The target was transposase C of IS166, a homeodomain protein from Bacteroidales.

Target sequence: MTQAETLELLVATLQQTNANQSESIRKLTRQNEQLQNKLDELLAQVAWLNRQLFGRKSEKLSRLDPNQLSLFEQPANP

Starting minibinder sequence: QNRKIKRLYAILISLAQQNQSLIQKSIDLNQQQISILQEAMKAIEDDEEETKINESKLEKAQKQLAGTKKEKKSLSAFIAQLEEEAEELQ

Co-folded model of the target and the binder:
Amino acid sequence: MTQAETLELLVATLQQTNANQSESIRKLTRQNEQLQNKLDELLAQVAWLNRQLFGRKSEKLSRLDPNQLSLFEQPANP
Amino acid sequence: QNRKIKRLYAILISLAQQNQSLIQKSIDLNQQQISILQEAMKAIEDDEEETKINESKLEKAQKQLAGTKKEKKSLSAFIAQLEEEAEELQ
């Protein structure tokens, strides 16, 4: 093959490689969007659960005003 | 014909630089995917089957990242070779 013919073949190969890479990037982008959406949903569920559990604990802790050190000083194991 | 060969080298360098940019974006996306999977695995520790699926996806993404990084190094060397060959035609 001539030098020009070899270089023309390389151009065609790189054009195809760039097209394939672009498609792989689109696939990865869609996968990451789907994974992020699933993660956001899970984190929302965890936040909702934490609000249910810690909301009740916060109501109990608001009864433990700044003097709650006496609670910690009370021996749980007499 | 010398002018045609010089033009072909210029086209090749441009395409290889474009591919280098695409490879870098692929690396960034692979790293993002790994981060998302790691965070998801923390959020679903209780679901054993889902954890196994995410572990498999994570391993695949890590292997793909390593391979893509190797491609980046090879492409950098290839671009340097093309630039040297193009300069020799001056």
């Amino acid at each position: 093959m001539t030098q020009a013919e070899t270089l023309e073949l390389l151009v065609a190969t790189l054009q195809q490689t760039n097209a394939n890479q672009s498609e792989s990037i689109r696939k990865l982008t869609r996968q990451n969007e789907q994974l992020q959406n699933k993660l956001d949903e899970l984190l929302a569920q965890v936040a909702w659960l934490n609000r249910q559990l810690f909301g009740r604990k916060s109501e109990k802790l608001s009864r433990l005003d700044p003097n709650q050190l006496s609670l910690f000083e009370q021996p749980a194991n007499p | 014909q010398n002018r045609k060969i010089k033009r072909l080298y210029a086209i090749l360098i441009s395409l290889a630089q474009q591919n280098q940019s695409l490879i870098q974006k692929s690396i960034d996306l692979n790293q993002q995917q790994i981060s998302i999977l790691q965070e998801a695995m923390k959020a679903i520790e209780d679901d054993e089957e889902e954890t196994k699926i995410n572990e498999s996806k994570l391993e695949k993404a890590q292997k793909q990242l390593a391979g893509t990084k190797k491609e980046k190094k090879s492409l950098s060397a290839f671009i340097a070779q093309l630039e040297e060959e193009a300069e020799e035609l001056q």

All structures and effects on binding described here were computed, and none was measured in an experiment.

In the first step, the binder replacements Leu15→Ile/Gln32→Ser/Leu37→Arg were expected to decrease binding relative to the starting design. All lay in the binder's first helix. Ile15 kept leucine's contacts with target Leu14, Gln15 and Asn18 but lost Val11, and the short Ser32 gave up a hydrogen bond to target Asn32. Arg37 still lay against target Leu35, although binder Gln33 and Ile36 each lost a contact. No single replacement could be blamed.

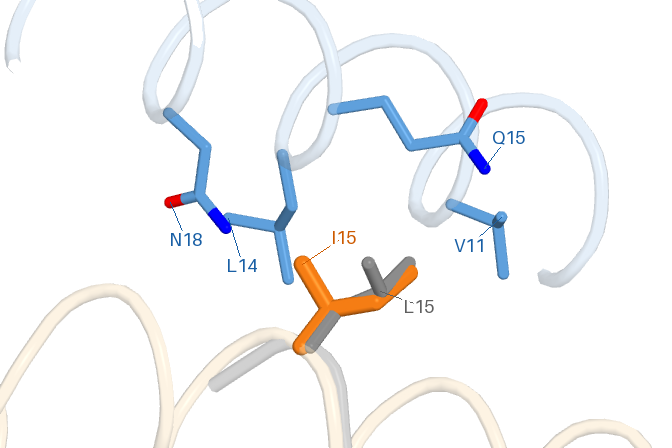
Leu15→Ile is shown near target Val11, Leu14, Gln15 and Asn18, with the old side chain gray, the new one orange and target residues blue. Only one of the repeated predictions is pictured each time, with dashes for its possible hydrogen bonds; a bond that most other predictions lack is treated as absent in the text.

The Leu22→Arg/Leu29→Phe variant was predicted to perform far worse than the starting design. Binder Leu22 had rested against target Asn18 and Ile25, and binder Leu29 against target Ile25 and Leu28. The variant could not be placed reliably on the target. Enlarging both side chains around Ile25 may have disrupted the fit, but their effects were not separated.

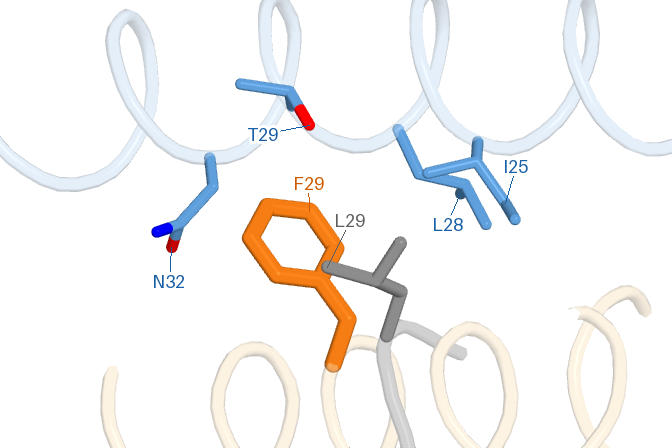
Leu29→Phe is shown with target Ile25, Leu28, Thr29 and Asn32.

Gln18→Glu probably left binding indistinguishable from that of the starting design. Binder Gln18 had formed a hydrogen bond with target Asn18, which the glutamate only grazed. That bond apparently contributed little, and the replacement was not retained at this step.

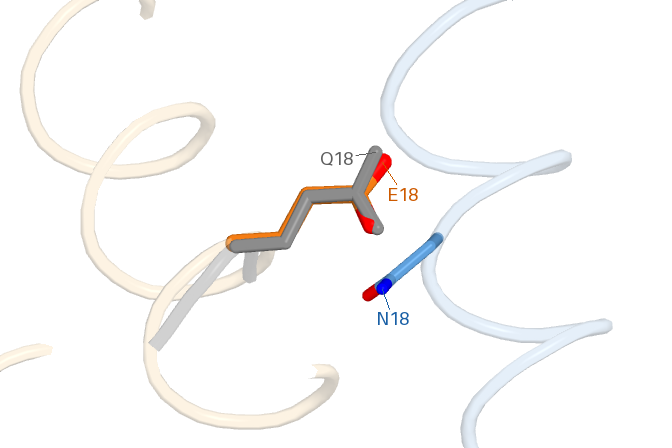
Gln18→Glu is shown beside target Asn18.

With Leu22→Ile alone, binding was expected to fall far below that of the starting design. Isoleucine kept the contacts with target Asn18 and Ile25 and added Gln21, which also gained a hydrogen bond from binder Glu71. Farther along the helix, however, binder Gln33 and Ile36 lost their interactions with target Asn32. Branching close to the backbone may have disturbed how the helices lay together.

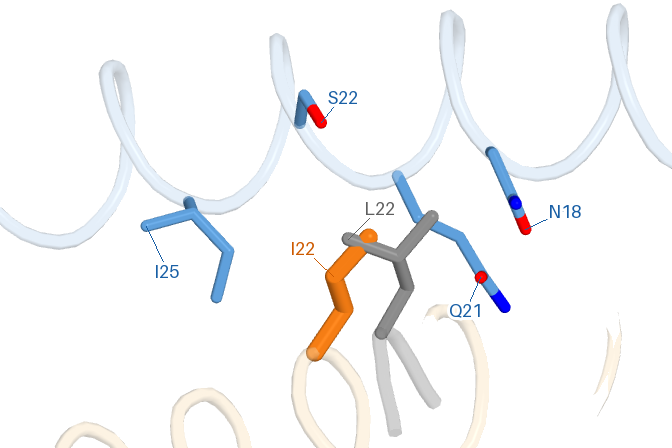
Leu22→Ile is shown with target Asn18, Gln21, Ser22 and Ile25.

The Glu39→Ala variant was predicted to perform worse than the starting design. Binder Glu39 had leaned against target Leu39, which alanine scarcely reached. Although glutamate is charged at its tip, its methylene groups can cover a hydrophobic neighbor, and losing that cover was a plausible cause.

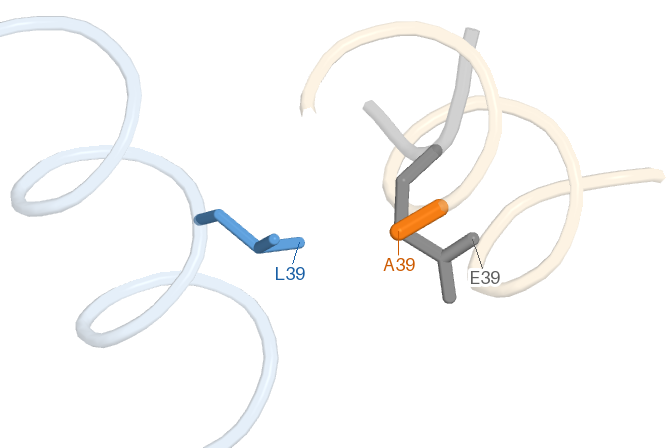
Ala and the original Glu of Glu39→Ala are shown beside target Leu39.

Ala40→Asp/Phe78→Val probably gave a much looser complex than the starting design. Binder Ala40 had brushed target Leu39, and aspartate put a charge near both Leu39 and Leu42 without close packing. In the binder's second helix, Val78 lost the faint contact of phenylalanine with target Leu14. Either a carboxylate among leucines or the loss of aromatic bulk could have been responsible.

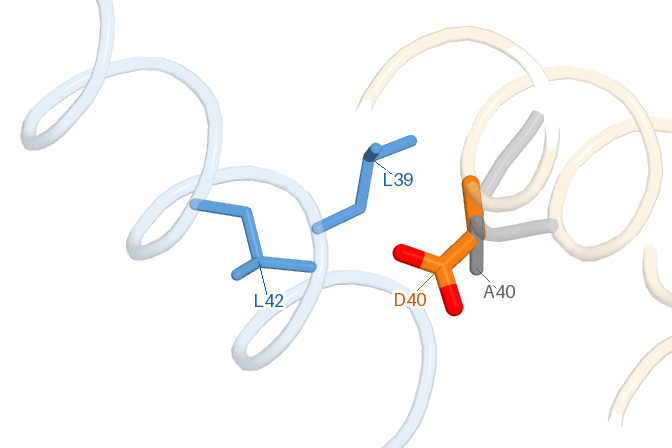
Ala40→Asp is shown with target Leu39 and Leu42.

With Ala43→Val, binding was expected to increase relative to the starting design. Near the end of the binder's first helix, Ala43 had made only marginal contact with target Leu42, whereas valine sat firmly against it. The added methyl groups presumably filled a hydrophobic gap. This variant became the best design so far.

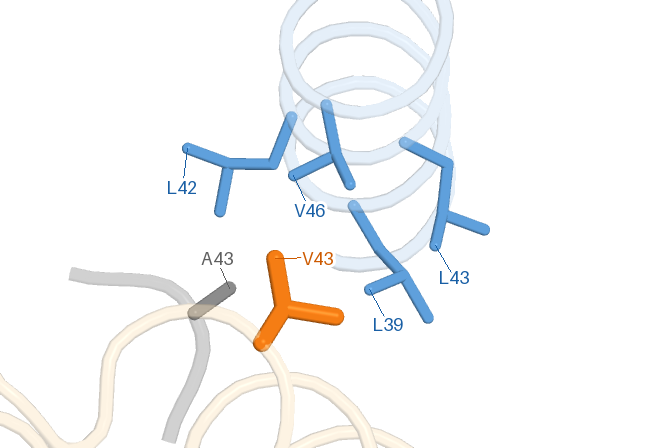
Ala43→Val is shown with target Leu39, Leu42, Leu43 and Val46.

The Leu15→Asp variant was predicted to perform worse than the best design so far. Binder Leu15 had nestled among target Val11, Leu14 and Gln15, with a backbone hydrogen bond to Asn18. The variant adopted a different pose, with Asp15 against target Ile25. A short, charged side chain was probably a poor match for the largely nonpolar site that leucine had filled.

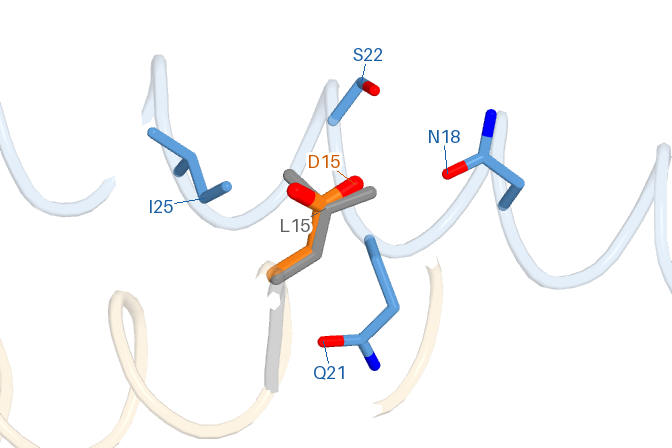
Leu15→Asp is shown near target Asn18, Gln21, Ser22 and Ile25, with the old binder laid onto the new pose.

Glu71→Asp probably bound about as tightly as the best design so far. Neither side chain at this position in the binder's second helix made a persistent contact with the target. Shortening it while preserving its charge therefore seemed to matter little, and Glu71 was kept.

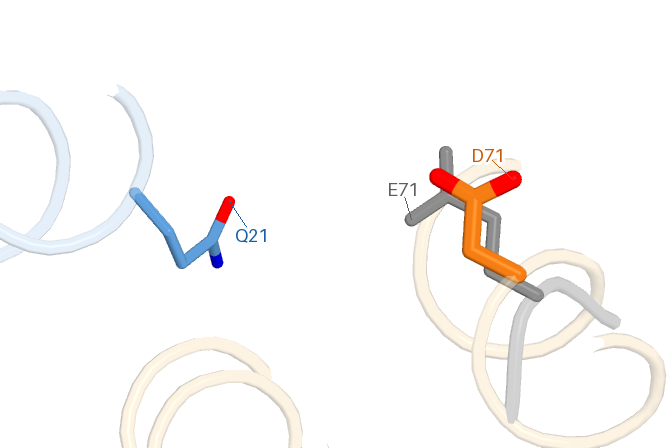
Glu71→Asp is shown with target Gln21.

With Lys4→Arg, binding was expected to stay level with the best design so far. Near the binder's N-terminus, both side chains formed a salt bridge with target Glu8, and arginine also touched target Ala4. Either positive residue appeared to serve, and lysine remained.

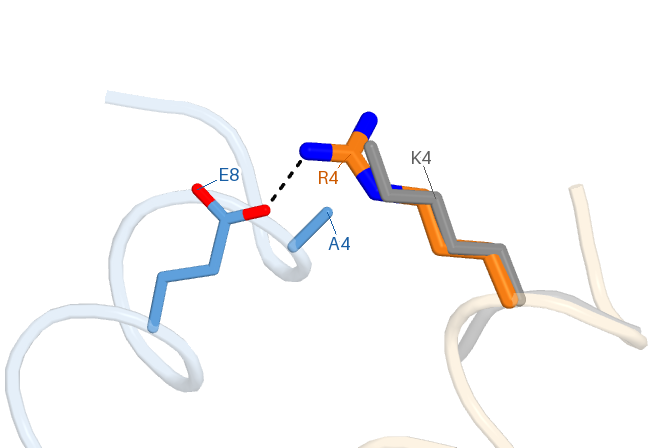
Lys4→Arg is shown with target Ala4 and Glu8.

The Gln18→Glu/Ala40→Leu variant was predicted to outperform the best design so far. Binder position 18 made only slight contact with target Asn18 before and after. Leu40, by contrast, reached target Leu35, Lys38 and Leu39, where alanine had merely skimmed Leu39. Since Gln18→Glu alone had been neutral in the starting design, the added hydrophobic packing was the likelier source of the gain. Both replacements were carried forward.

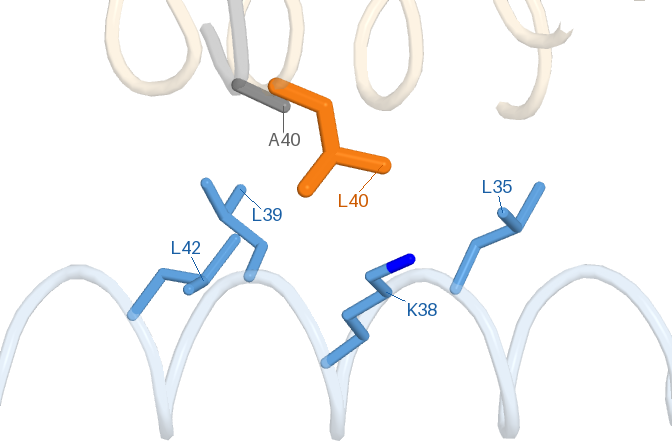
Ala40→Leu is shown with target Leu35, Lys38, Leu39 and Leu42.

Ile23→Thr was probably indistinguishable in affinity from the best design so far. Binder Ile23 had lain at the fringe of target Gln21, and threonine formed a hydrogen bond with it. Such a bond may do little more than replace bonds to water, and the replacement was not adopted.

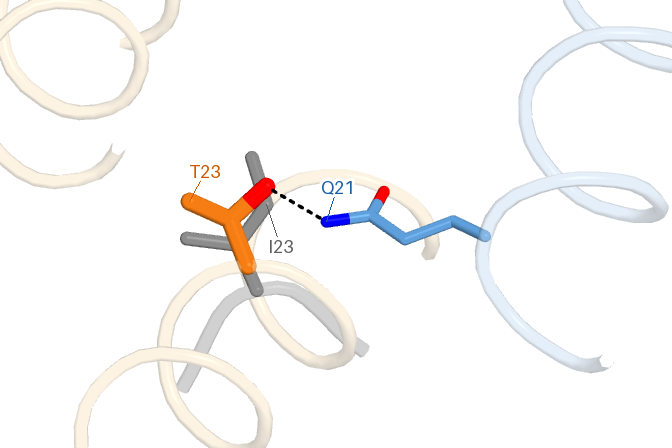
Ile23→Thr is shown beside target Gln21.

With Glu88→Ala, no change in binding was expected relative to the best design so far. This position near the binder's C-terminus had no lasting contact with the target in either form, which probably explained why the charge was dispensable. Glu88 stayed in place.

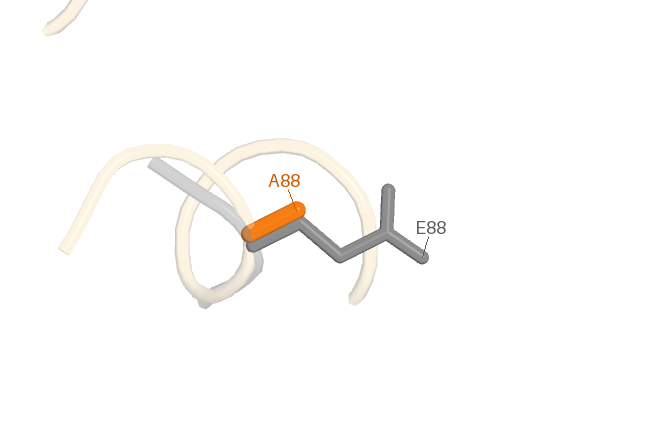
Glu88→Ala is shown with no target residue close enough to be drawn.

The Leu8→Gln/Gln33→Glu/Leu37→Val variant was predicted to fare worse than the best design so far. Binder Leu8 had covered target Ala4, Leu7 and Glu8, but glutamine retained only Leu7. Glu33 lost the hydrogen bonds to target Gln31 and Asn32, perhaps because a carboxylate lacks glutamine's donor group. Glu33 and Val37 hardly reached target Leu35, and binder Leu40 also lost contact with it. The decline could not be apportioned among these losses.

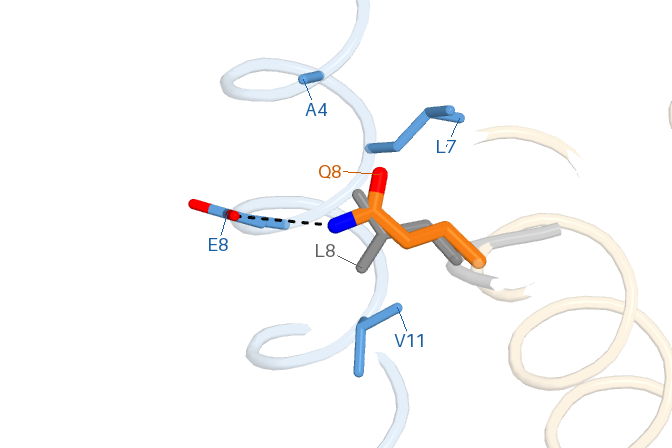
Leu8→Gln is shown with target Ala4, Leu7, Glu8 and Val11.

Leu12→Ala/Lys25→Glu probably bound on a par with the best design so far. Binder Ala12 kept leucine's contact with target Leu10 but relinquished Leu7 and Val11. Meanwhile, Glu25 lay closer against target Ile25 than lysine had, and Leu82 of the binder's second helix met target Leu10. These gains may have offset the smaller side chain, and the pair was not retained.

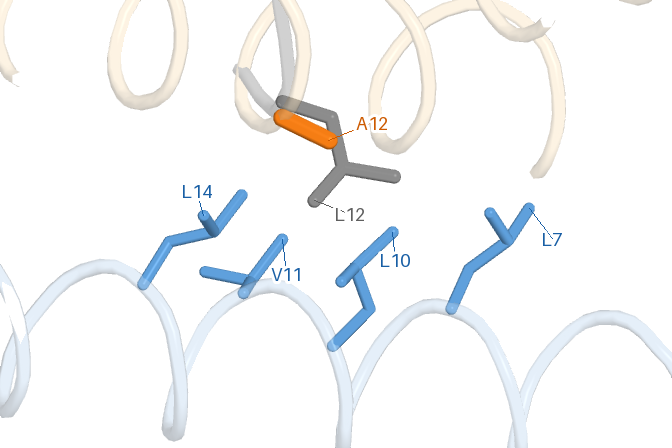
Leu12→Ala is shown with target Leu7, Leu10, Val11 and Leu14.

With Gln1→Ile/Asn19→Val, binding was expected to drop far below that of the best design so far. Binder Gln1 had made no regular contact, whereas binder Asn19 had rested against target Asn18 and hydrogen-bonded to it. No dependable pose emerged for the variant. Valine's inability to pair with the target amide was the more plausible cause, although it was not tested alone.

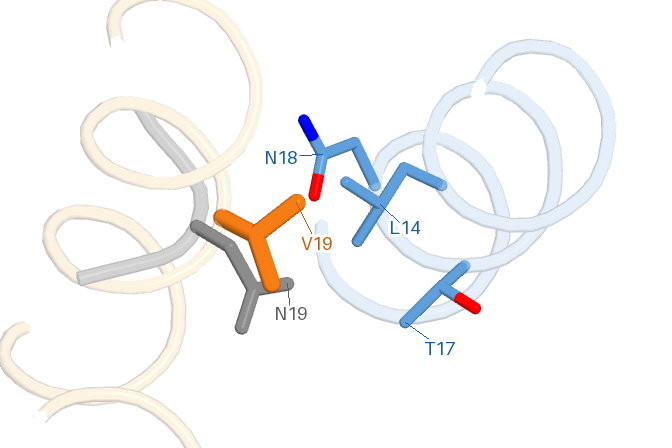
Asn19→Val is shown near target Leu14, Thr17 and Asn18, with the variant laid onto the earlier design's pose.

The Leu12→Ala/Leu22→Lys/Asn30→Leu variant was predicted to perform better than the best design so far. Binder Lys22 preserved leucine's packing against target Gln21 and Ile25 while forming hydrogen bonds to Ser22 and the backbone of Asn18. Its unbranched chain and polar tip may have suited this mixed surface. Binder Leu30 settled against target Leu28, which asparagine had scarcely met. Ala12 again kept only target Leu10, while binder Ala16, Glu18 and Leu82 gained contacts with target Leu14, Asn18 and Leu10, respectively. No replacement could be credited individually, and all three were carried forward.

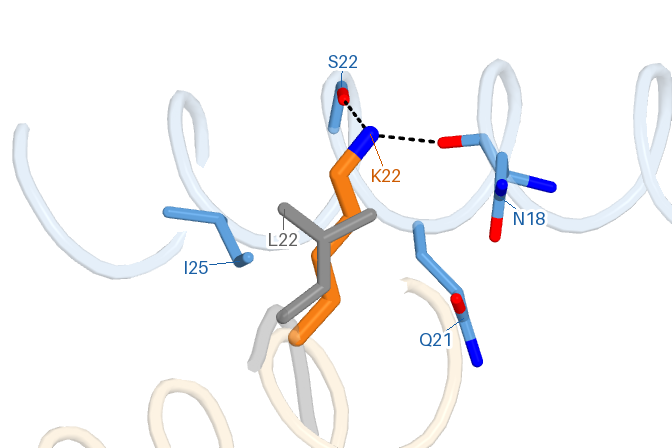
Leu22→Lys is shown with target Asn18, Gln21, Ser22 and Ile25.

Tyr9→Ile/Leu37→Phe probably bound much more loosely than the best design so far. Binder Ile9 added target Val11 to the existing Leu7 contact, and Phe37 extended from target Leu35 to Lys38, Leu39 and Leu42. However, the pose shifted, and despite new contacts in the middle of the helix, binder Lys4, Ile5 and Leu8 lost their interactions with target Glu8, Gln3 and Ala4, respectively. Extra local packing seemed to have come at the expense of overall alignment.

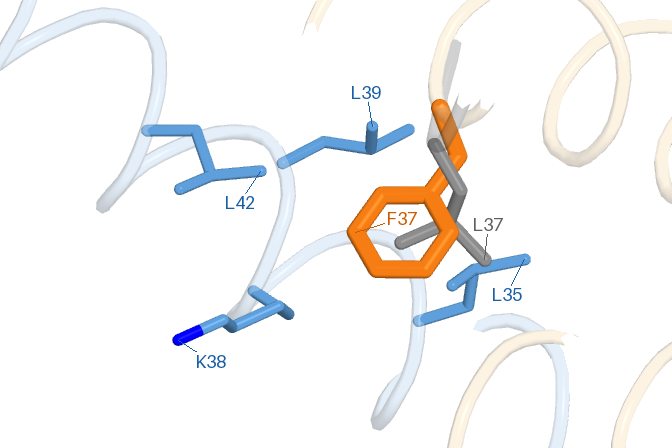
Leu37→Phe is shown near target Leu35, Lys38, Leu39 and Leu42, with the old binder laid onto the new pose.

The best design overall carried Leu12→Ala/Gln18→Glu/Leu22→Lys/Asn30→Leu/Ala40→Leu/Ala43→Val. It was predicted to bind far better than the starting design, with a confidently modelled interface.

Final sequence: QNRKIKRLYAIAISLAQENQSKIQKSIDLLQQQISILQELMKVIEDDEEETKINESKLEKAQKQLAGTKKEKKSLSAFIAQLEEEAEELQ

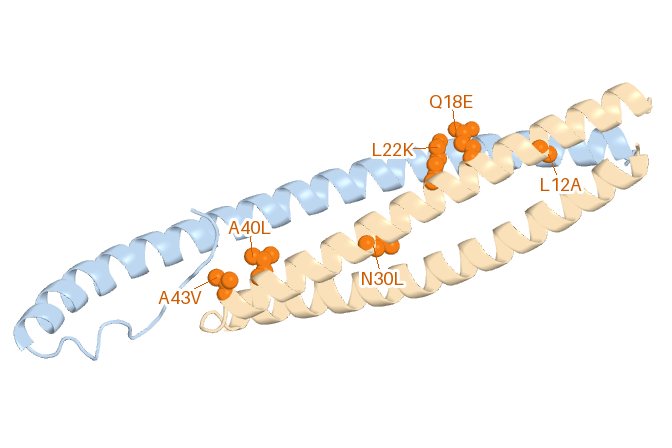
The final complex is shown with the target pale blue, the binder pale orange and the side chains that differ from the start as orange spheres.

Taken together, the predictions favored a long binder helix matched to a helical target surface that was hydrophobic toward both ends and more polar between them. At the target's N-terminal end, they favored binder Leu8 and Leu15 over the patch formed by Leu7, Val11 and Leu14, with lysine or arginine at binder position 4 facing target Glu8. Alanine sufficed at binder position 12, where Leu82, joined by Phe78 in the final design, helped cover target Leu10.

In the middle, the favored design offered hydrogen-bonding side chains, with binder Asn19 at target Asn18, Lys22 at target Ser22, and Gln32 and Gln33 at target Asn32. Binder Leu29 and Leu30 covered target Leu28. Toward the other end, target Leu35, Leu39 and Leu42 were best served by aliphatic contact from binder Ile36, Leu37, Leu40, Val43 and the stem of Glu39, while binder Glu50 formed a salt bridge with target Lys38. Larger nonpolar side chains at binder positions 40 and 43 gave the clearest predicted gains.

The predictions disfavored aspartate at binder position 15, isoleucine at 22 and alanine at 39. Less certainly, because they appeared only in combinations, they also argued against aspartate at 40, valine at 19, phenylalanine at 29 or 37, and loss of the glutamines at 32 and 33. Added contacts were favored only when the rest of the helix kept its alignment along the target.